The target is a small DUF4258 domain-containing protein from the Parcubacteria group of bacteria. Its site brings together a helical stretch, a loop and several strands, with exposed hydrophobic side chains lying among basic ones.

The target's sequence is: MTIVFTKHARAKFAVLRRHGIRVTEEMVIRAVERPEAVDHARAPLRIAQTTLDAAHVLRVIYRTAGRRRIIITFYPGRITQYGNRTTA

The binder is a nanobody, and it starts as: EVQLVESGGGLVQAGGSLRLSCAASGFTVSDYYMYWYRQAPGKEREWVAAIYDEDDTEYADSVKGRFTISRDNSKNTVYLQMNSLKPEDTAVYYCNVDLFGTSLGEAQYWGQGTQVTVSS

Co-folded model of the target and the binder:
Amino acid sequence: MTIVFTKHARAKFAVLRRHGIRVTEEMVIRAVERPEAVDHARAPLRIAQTTLDAAHVLRVIYRTAGRRRIIITFYPGRITQYGNRTTA
Amino acid sequence: EVQLVESGGGLVQAGGSLRLSCAASGFTVSDYYMYWYRQAPGKEREWVAAIYDEDDTEYADSVKGRFTISRDNSKNTVYLQMNSLKPEDTAVYYCNVDLFGTSLGEAQYWGQGTQVTVSS
Repeated sequence: MTIVFTKHARAKFAVLRRHGIRVTEEMVIRAVERPEAVDHARAPLRIAQTTLDAAHVLRVIYRTAGRRRIIITFYPGRITQYGNRTTA
Repeated sequence: EVQLVESGGGLVQAGGSLRLSCAASGFTVSDYYMYWYRQAPGKEREWVAAIYDEDDTEYADSVKGRFTISRDNSKNTVYLQMNSLKPEDTAVYYCNVDLFGTSLGEAQYWGQGTQVTVSS
């Protein structure tokens, strides 16, 4: 399984950093490989979710193309909105 | 201003064909993934087709082999060619984009939809 970032996903690191949110490439990859939850509401896209900090989860939107997982974007979500889905 | 305007819907006999168009403004269609969804009366909205990179497309099982998504970058427009239509394809069809690059979260945009009615 190969993880690939789109142009927009790569640009998202700088967008979040400008708002004081540091998300590393390793954090995104880990979220997709070992998610705490997966949200399927955006089919065909999947949203991998993992804890980011005390108030937020990291949500990573991706699609599968053969053996590749293509990272489309990612963003912090409030735990009060998305919860911590520890049984995924 | 981001807008998506669907057109090309109508009434068609089973076995017939229609071509839907989604004219986009406020962004360049070749820069983003674009989708078609549909919603039949009394049902949840369901995904139909996606166009990713130029030749990379994906389809719901119920439409594979019958529907083709494509785009024309010179017209900033995405198409859904629907062949071998069935009464089960009757729905409002929506075009969708998510413009990820400029927001902290999701920035989804939807068209108003175009009605497709397939009579037996």

Residues are numbered sequentially along each chain, without an antibody numbering scheme. On the target, the helical stretch runs from His8 to His19 with Ile21 just beyond, the loop carries Arg42 to Leu45, and the strands supply Ile61, Arg63, Ile72 and Tyr75. Every structure and outcome here is a model's prediction, and none is an experimental measurement. Each variant is compared with the best design so far, the template. All substitutions are in the binder, which begins without a reliable placement on the target.

If we change Tyr35 to Ile in CDR1, and Leu104 to Phe and Ala107 to Tyr in CDR3, does binding suffer? No, it is predicted to improve, and this variant becomes the template. Ile35 rests on the target's Pro44 and Leu45, while Phe104 settles against its Leu16, His19 and Ile21. Tyr107 finds no lasting partner. Covering these largely hydrophobic patches plausibly anchors the binder, though the three substitutions share the credit.

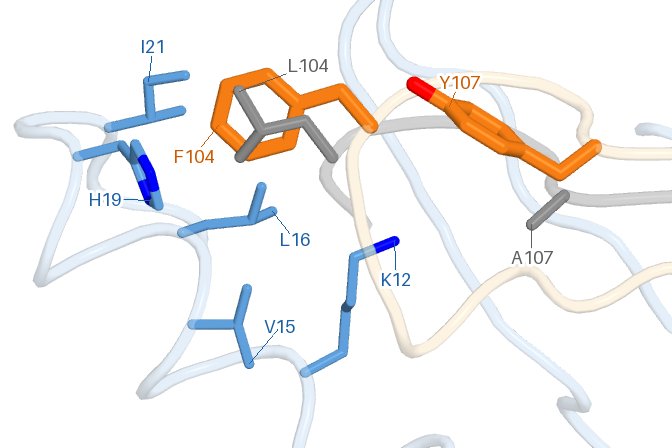
Leu104 to Phe and Ala107 to Tyr are shown with the target's Leu16, His19 and Ile21, with old side chains gray, new ones orange and target residues blue. Dashes in these pictures mark polar contacts in a single prediction; the discussion ignores those that don't recur across predictions.

Suppose we can only afford variants that improve binding: does Gln108 to Asp in CDR3 qualify? It doesn't; predicted binding falls sharply. Gln108 lies against the target's Arg42 and hydrogen-bonds to it, whereas the variant cannot be placed with confidence. An acid beside an arginine sounds attractive, but the longer, neutral amide may fit better.

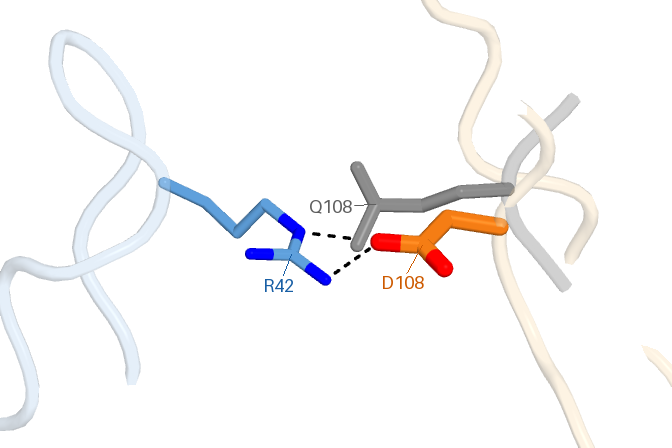
Gln108 to Asp is shown with the target's Arg42.

Would Tyr52 to Phe and Asp56 to Glu in CDR2, with Gly105 to Thr in CDR3, disrupt binding? Yes, the model expects weaker binding. Position 52 still leans on the target's Arg63, and position 56 keeps its salt bridge there. Thr105 loses glycine's faint touch on the target's Tyr75, while the binder's Phe100 gains contact with His8 on the target. These small differences do not explain the decline.

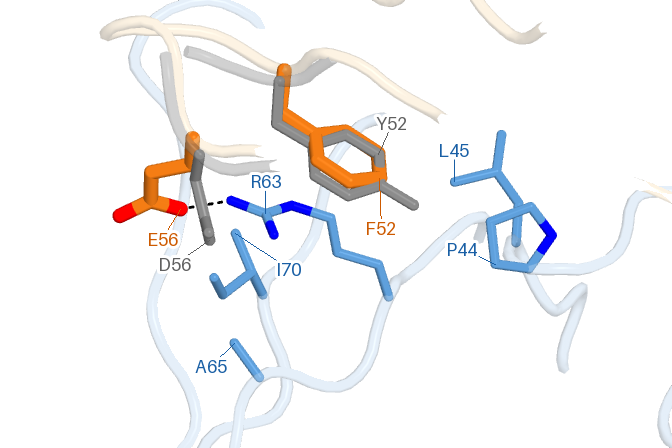
Tyr52 to Phe and Asp56 to Glu are shown with the target's Pro44, Leu45 and Arg63.

What verdict would you give Phe100 to Val, Phe104 to Leu and Gly105 to Asn, all in CDR3? Neutral; predicted binding is about flat, so the template stays. Val100 trades the target's Ile61, Ile72 and Thr73 for His8. Leu104 keeps the target's His19 and Ile21 but loses Leu16, and Asn105 only grazes its Tyr75 and Pro76. Smaller hydrophobic side chains seem tolerable in this combination.

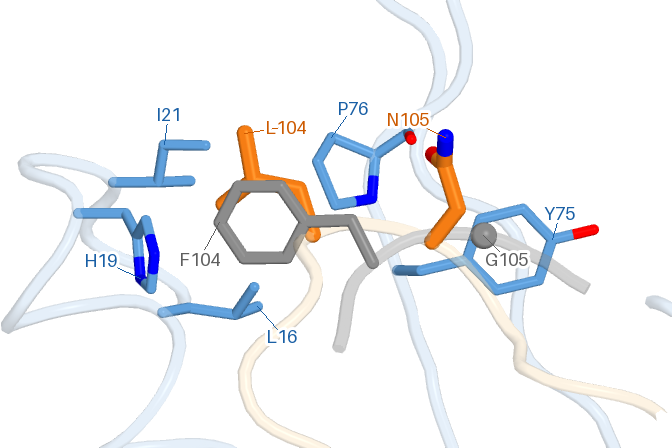
Phe104 to Leu and Gly105 to Asn are shown with the target's Leu16, His19, Ile21 and Tyr75.

If we change Tyr33 to Arg in CDR1, does binding suffer? Yes, severely, according to the prediction. The tyrosine sits against the target's Ile72, and with arginine no dependable binding arrangement emerges. A positive charge is probably unwelcome on a hydrophobic patch so near the target's Arg63.

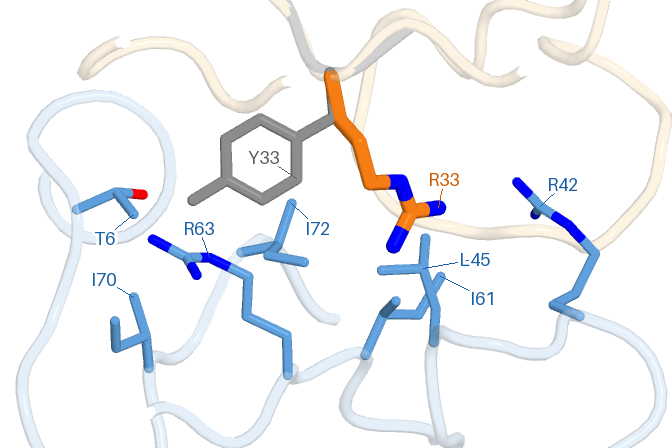
Tyr33 to Arg is laid onto the template's pose, with the target's Leu45, Arg63 and Ile72.

Does Asp98 to Gln in CDR3 earn a place in our budget? It does; predicted binding rises, and we have a new template. The salt bridge to the target's Arg42 becomes a hydrogen bond, and Gln98 also contacts the target's Leu45, which the binder's Ile35 releases. A neutral amide likely suits this border between charged and hydrophobic surface, since it costs less to bury than a carboxylate.

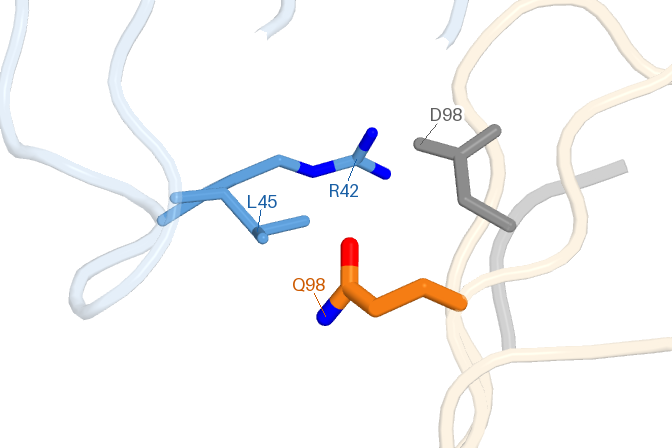
Asp98 to Gln is shown with the target's Arg42 and Leu45.

Would Tyr33 to Phe, Thr102 to Glu and Gln108 to Asp disrupt binding? Yes, the computed loss is large. Tyr33 now lies against the target's Leu45, Arg63 and Ile72 and hydrogen-bonds to Arg63, but Phe33 retains only Ile72. Glu102 merely brushes the target's Val15. Asp108 does form a salt bridge with the target's Arg42, yet the binder shifts and its Gln98 loses hold of Arg42 and Leu45. We cannot divide the blame from this variant alone.

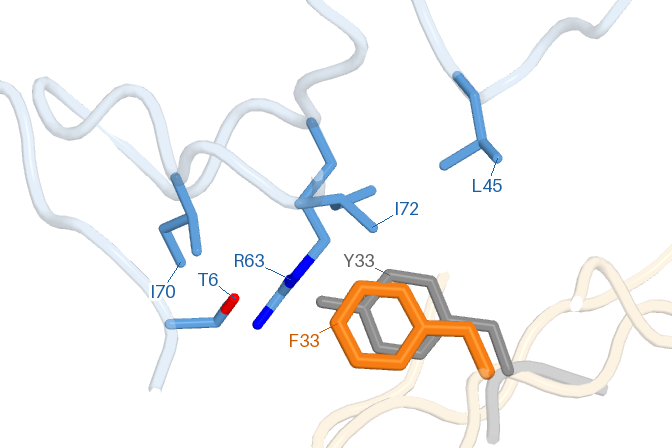
Tyr33 to Phe is shown with the target's Leu45, Arg63 and Ile72.

How would you judge Asp31 to Glu in CDR1, with Glu106 to Gln and Tyr107 to Arg in CDR3? Favourably; predicted binding goes up, and all three enter the template. Position 31 has no stable contact either way. Gln106 gives up the salt bridge to the target's Arg42 and the contact with Ile61, keeping a backbone hydrogen bond to Arg42 and contact with Tyr75. Arg107 just skims Arg42, where tyrosine makes a backbone hydrogen bond. The contacts thin out, so they leave the gain unexplained.

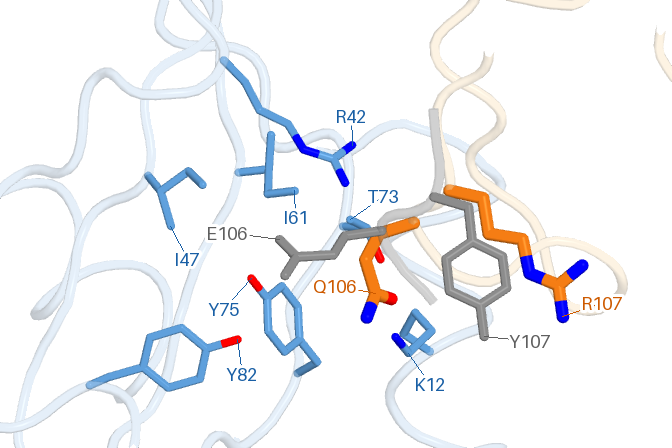
Glu106 to Gln and Tyr107 to Arg are shown with the target's Arg42, Ile61 and Tyr75.

If we return Arg107 to Tyr, does binding suffer? Yes, it is predicted to weaken. The light touch on the target's Arg42 disappears, as does the backbone hydrogen bond from the binder's Gln106 to that residue. In this template, Arg107 may help indirectly by positioning its neighbour.

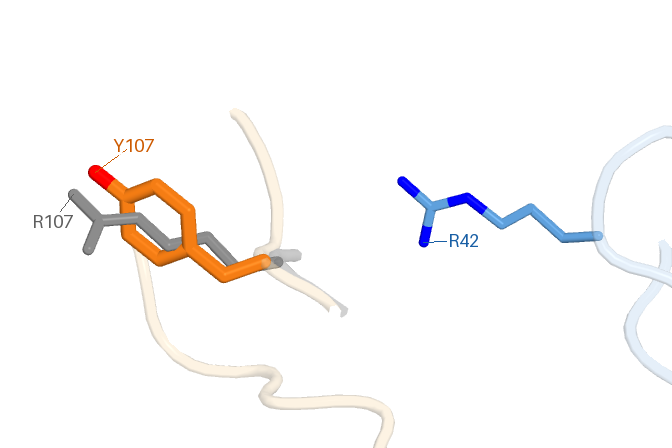
Arg107 to Tyr is shown with the target's Arg42.

On the same budget, does Gln98 to Asp qualify? It doesn't; modelled binding drops steeply. The salt bridge with the target's Arg42 returns, but the binder moves. Its positions 98 and 100 both leave the target's Leu45, and its Gln106 loses the backbone bond to Arg42. New contacts with the target's Leu45, Tyr75 and Pro76, made by other residues, evidently fail to compensate.

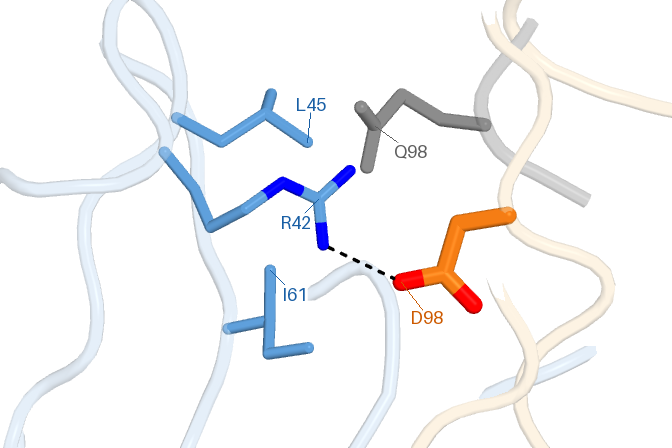
Gln98 to Asp is shown with the target's Arg42, Leu45 and Ile61.

Would Tyr52 to Trp, Asp53 to Gly and Gln106 to Ile disrupt binding? Yes, the prediction is far poorer, with no trustworthy placement. In the template, Tyr52 and Asp53 hold the target's Arg63 by packing and a salt bridge, while Gln106 meets its Arg42 and Tyr75. Added bulk, a missing charge or a lost polar side chain could each be responsible.

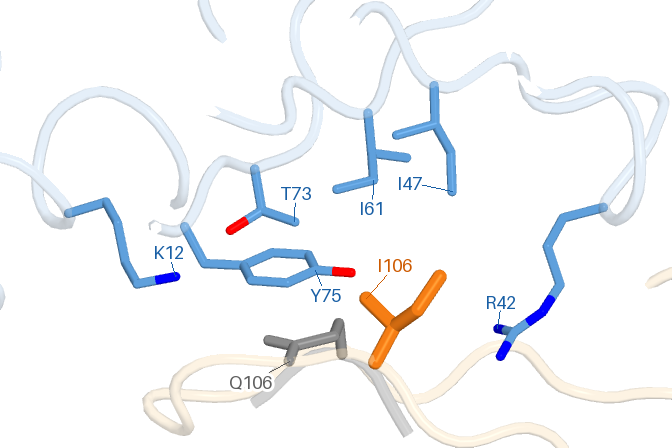
Gln106 to Ile is shown with the target's Arg42, Ile61 and Tyr75.

What is your verdict on Gln98 to Asp, Gly101 to Leu and Gln106 to Glu? Unfavourable; predicted binding goes down. Both acids form salt bridges with the target's Arg42, and Glu106 also engages its Ile61 and Tyr75. Leu101 loses glycine's slight touch on the target's His8. Meanwhile the binder's positions 33, 98 and 100 all leave the target's Leu45, although Ile35 returns to it. Covering that leucine well may matter more than pairing charges.

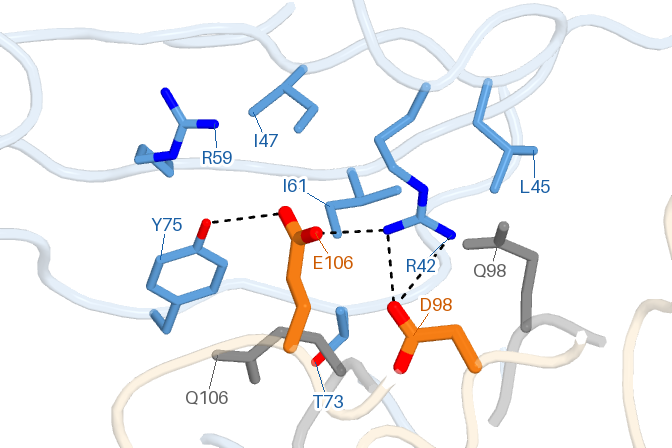
Gln106 to Glu and Gln98 to Asp are shown with the target's Arg42, Leu45 and Tyr75.

If we change only Tyr33 to Phe, does binding suffer? Yes, it is predicted to suffer greatly. The ring still covers the target's Leu45 and Ile72, but without the hydroxyl it loses Arg63, and the binder's Asp53 loses its salt bridge to that arginine too. The hydroxyl appears to hold Arg63 where CDR2 can reach it.

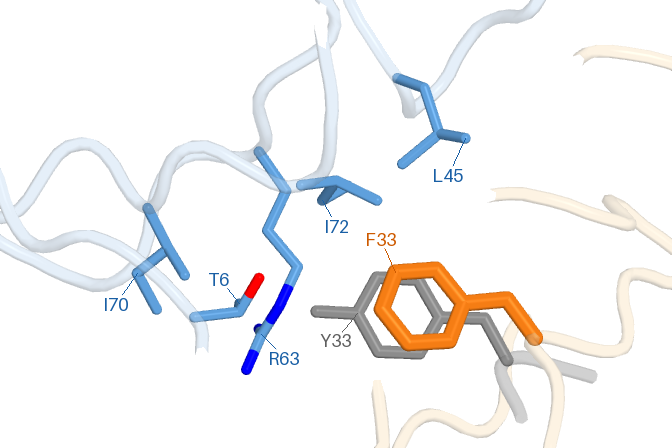
Tyr33 to Phe is shown with the target's Leu45, Arg63 and Ile72.

Would we spend our budget on Thr102 to Ser, Ser103 to Thr and Gln106 to Ser? We would; predicted binding improves, and the template takes all three. Positions 102 and 103, previously almost idle, make backbone hydrogen bonds with the target's Lys12, and Thr103 nestles against its Val15 and His19. Ser106 leaves the target's Tyr75 but adds hydrogen bonding to Arg42, while the binder's Phe104 reaches the target's Pro76. Together, these small polar residues seem to seat CDR3 more closely.

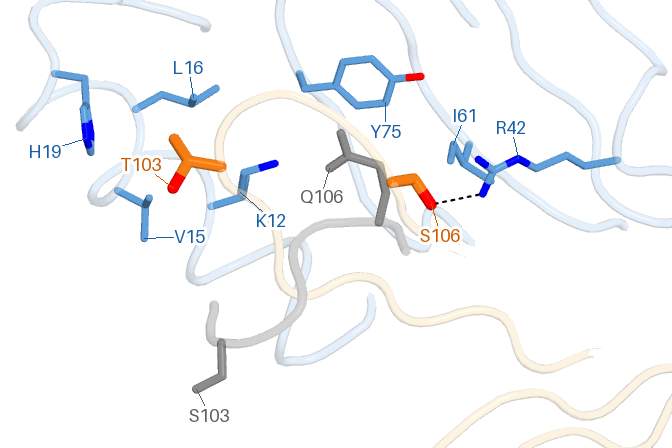
Gln106 to Ser and Ser103 to Thr are shown with the target's Lys12, Val15, His19 and Arg42.

Would Arg107 to Tyr disrupt binding in this template? No, predicted binding looks essentially undisturbed, and we keep Arg107. Either side chain only grazes the target's Arg42. The earlier penalty apparently depends on context, perhaps because Ser106 grips Arg42 more securely than Gln106.

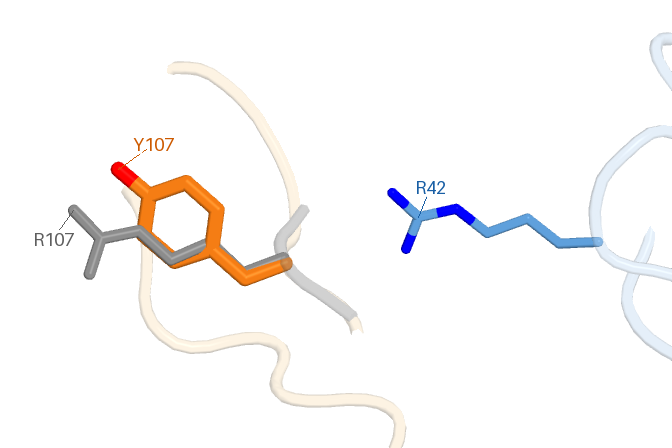
Arg107 to Tyr is shown with the target's Arg42.

What verdict goes to Tyr33 to Phe, Phe104 to Leu and Gln108 to Asp? Strongly unfavourable; predicted binding plunges. Phe33 keeps only the target's Ile72, and the binder's Asp53 again loses Arg63. Leu104 hardly reaches the patch that phenylalanine covers. Asp108 pairs with the target's Arg42, but the binder's Gln98 lets go of Arg42 and Leu45, and a new backbone bond from Glu31 to the target's His8 brings no rescue. The substitutions at 33 and 108 are each damaging alone, so we cannot convict Leu104.

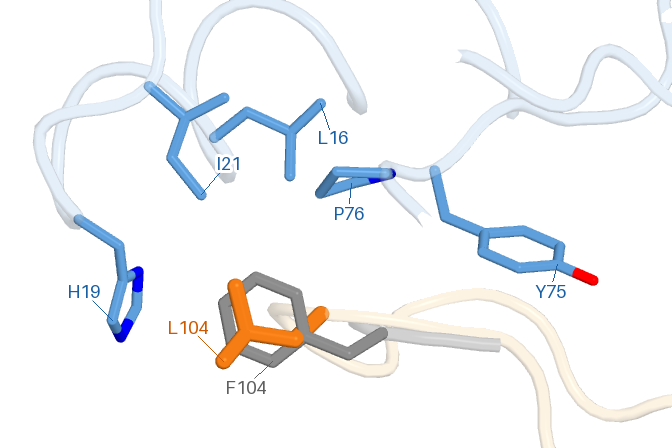
Phe104 to Leu is shown with the target's His19, Ile21 and Pro76.

If we change Leu99 to Asp in CDR3, does binding suffer? No, it is predicted to improve, and Asp99 joins the template. Neither residue contacts the target consistently, and the binder's Ser102 even loses its backbone bond to the target's Lys12. The contacts offer no explanation, though an effect on loop shape or overall charge is conceivable.

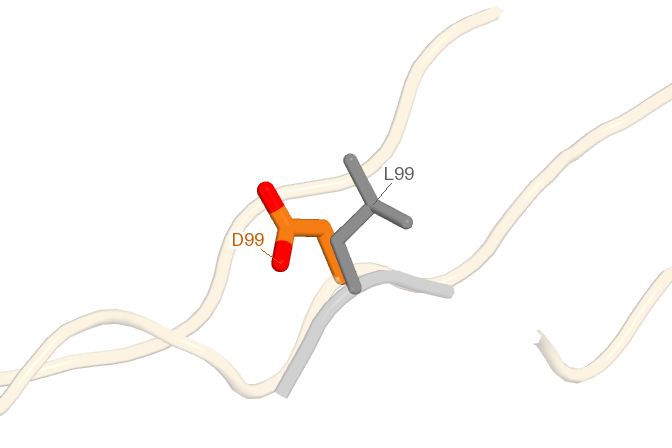
Leu99 to Asp is shown with no target residue close enough to draw.

That variant is the best overall, with a confidently modelled interface and far better predicted binding than the starting design. Its sequence is: EVQLVESGGGLVQAGGSLRLSCAASGFTVSEYYMIWYRQAPGKEREWVAAIYDEDDTEYADSVKGRFTISRDNSKNTVYLQMNSLKPEDTAVYYCNVQDFGSTFGSRQYWGQGTQVTVSS

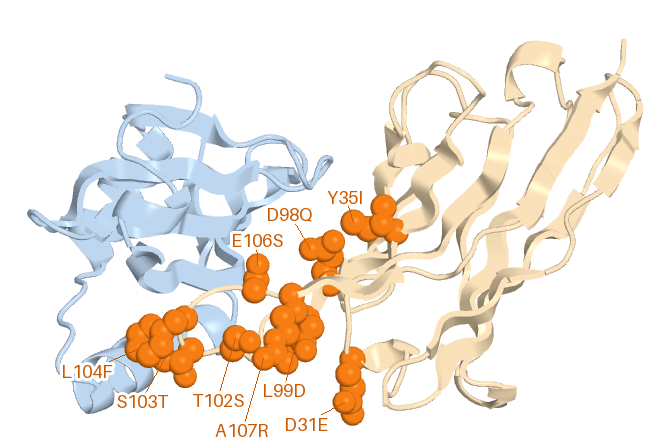
The whole final complex shows the target in pale blue, the binder in pale orange and the side chains that differ from the start as orange spheres.

So what does this target want from a binder? The predictions favour tyrosine at position 33, with its ring on the target's Leu45 and Ile72 and its hydroxyl on Arg63. The binder's Tyr52, Asp53 and Asp56 surround that same arginine. At the target's Arg42, they favour neutral hydrogen-bonding partners: Gln98 and Ser106, with Gln108 alongside.

Hydrophobic side chains carry much of the rest. Phe100 covers the target's Leu45, Ile61 and Ile72, and Phe104 covers its His19, Ile21 and Pro76, though smaller residues pass in one combination. Ile35 and the framework's Trp47 rest on the target's Pro44, while the framework's Tyr37 bonds to the backbone of its Ala43. Thr103 fits against the target's helix, and Asp99 is favoured away from direct contact.

The predictions argue against Phe or Arg at position 33 and against Asp at 98 or 108. Acidic partners sit well around the target's Arg63, but a salt bridge to its Arg42 is no promise of better predicted binding.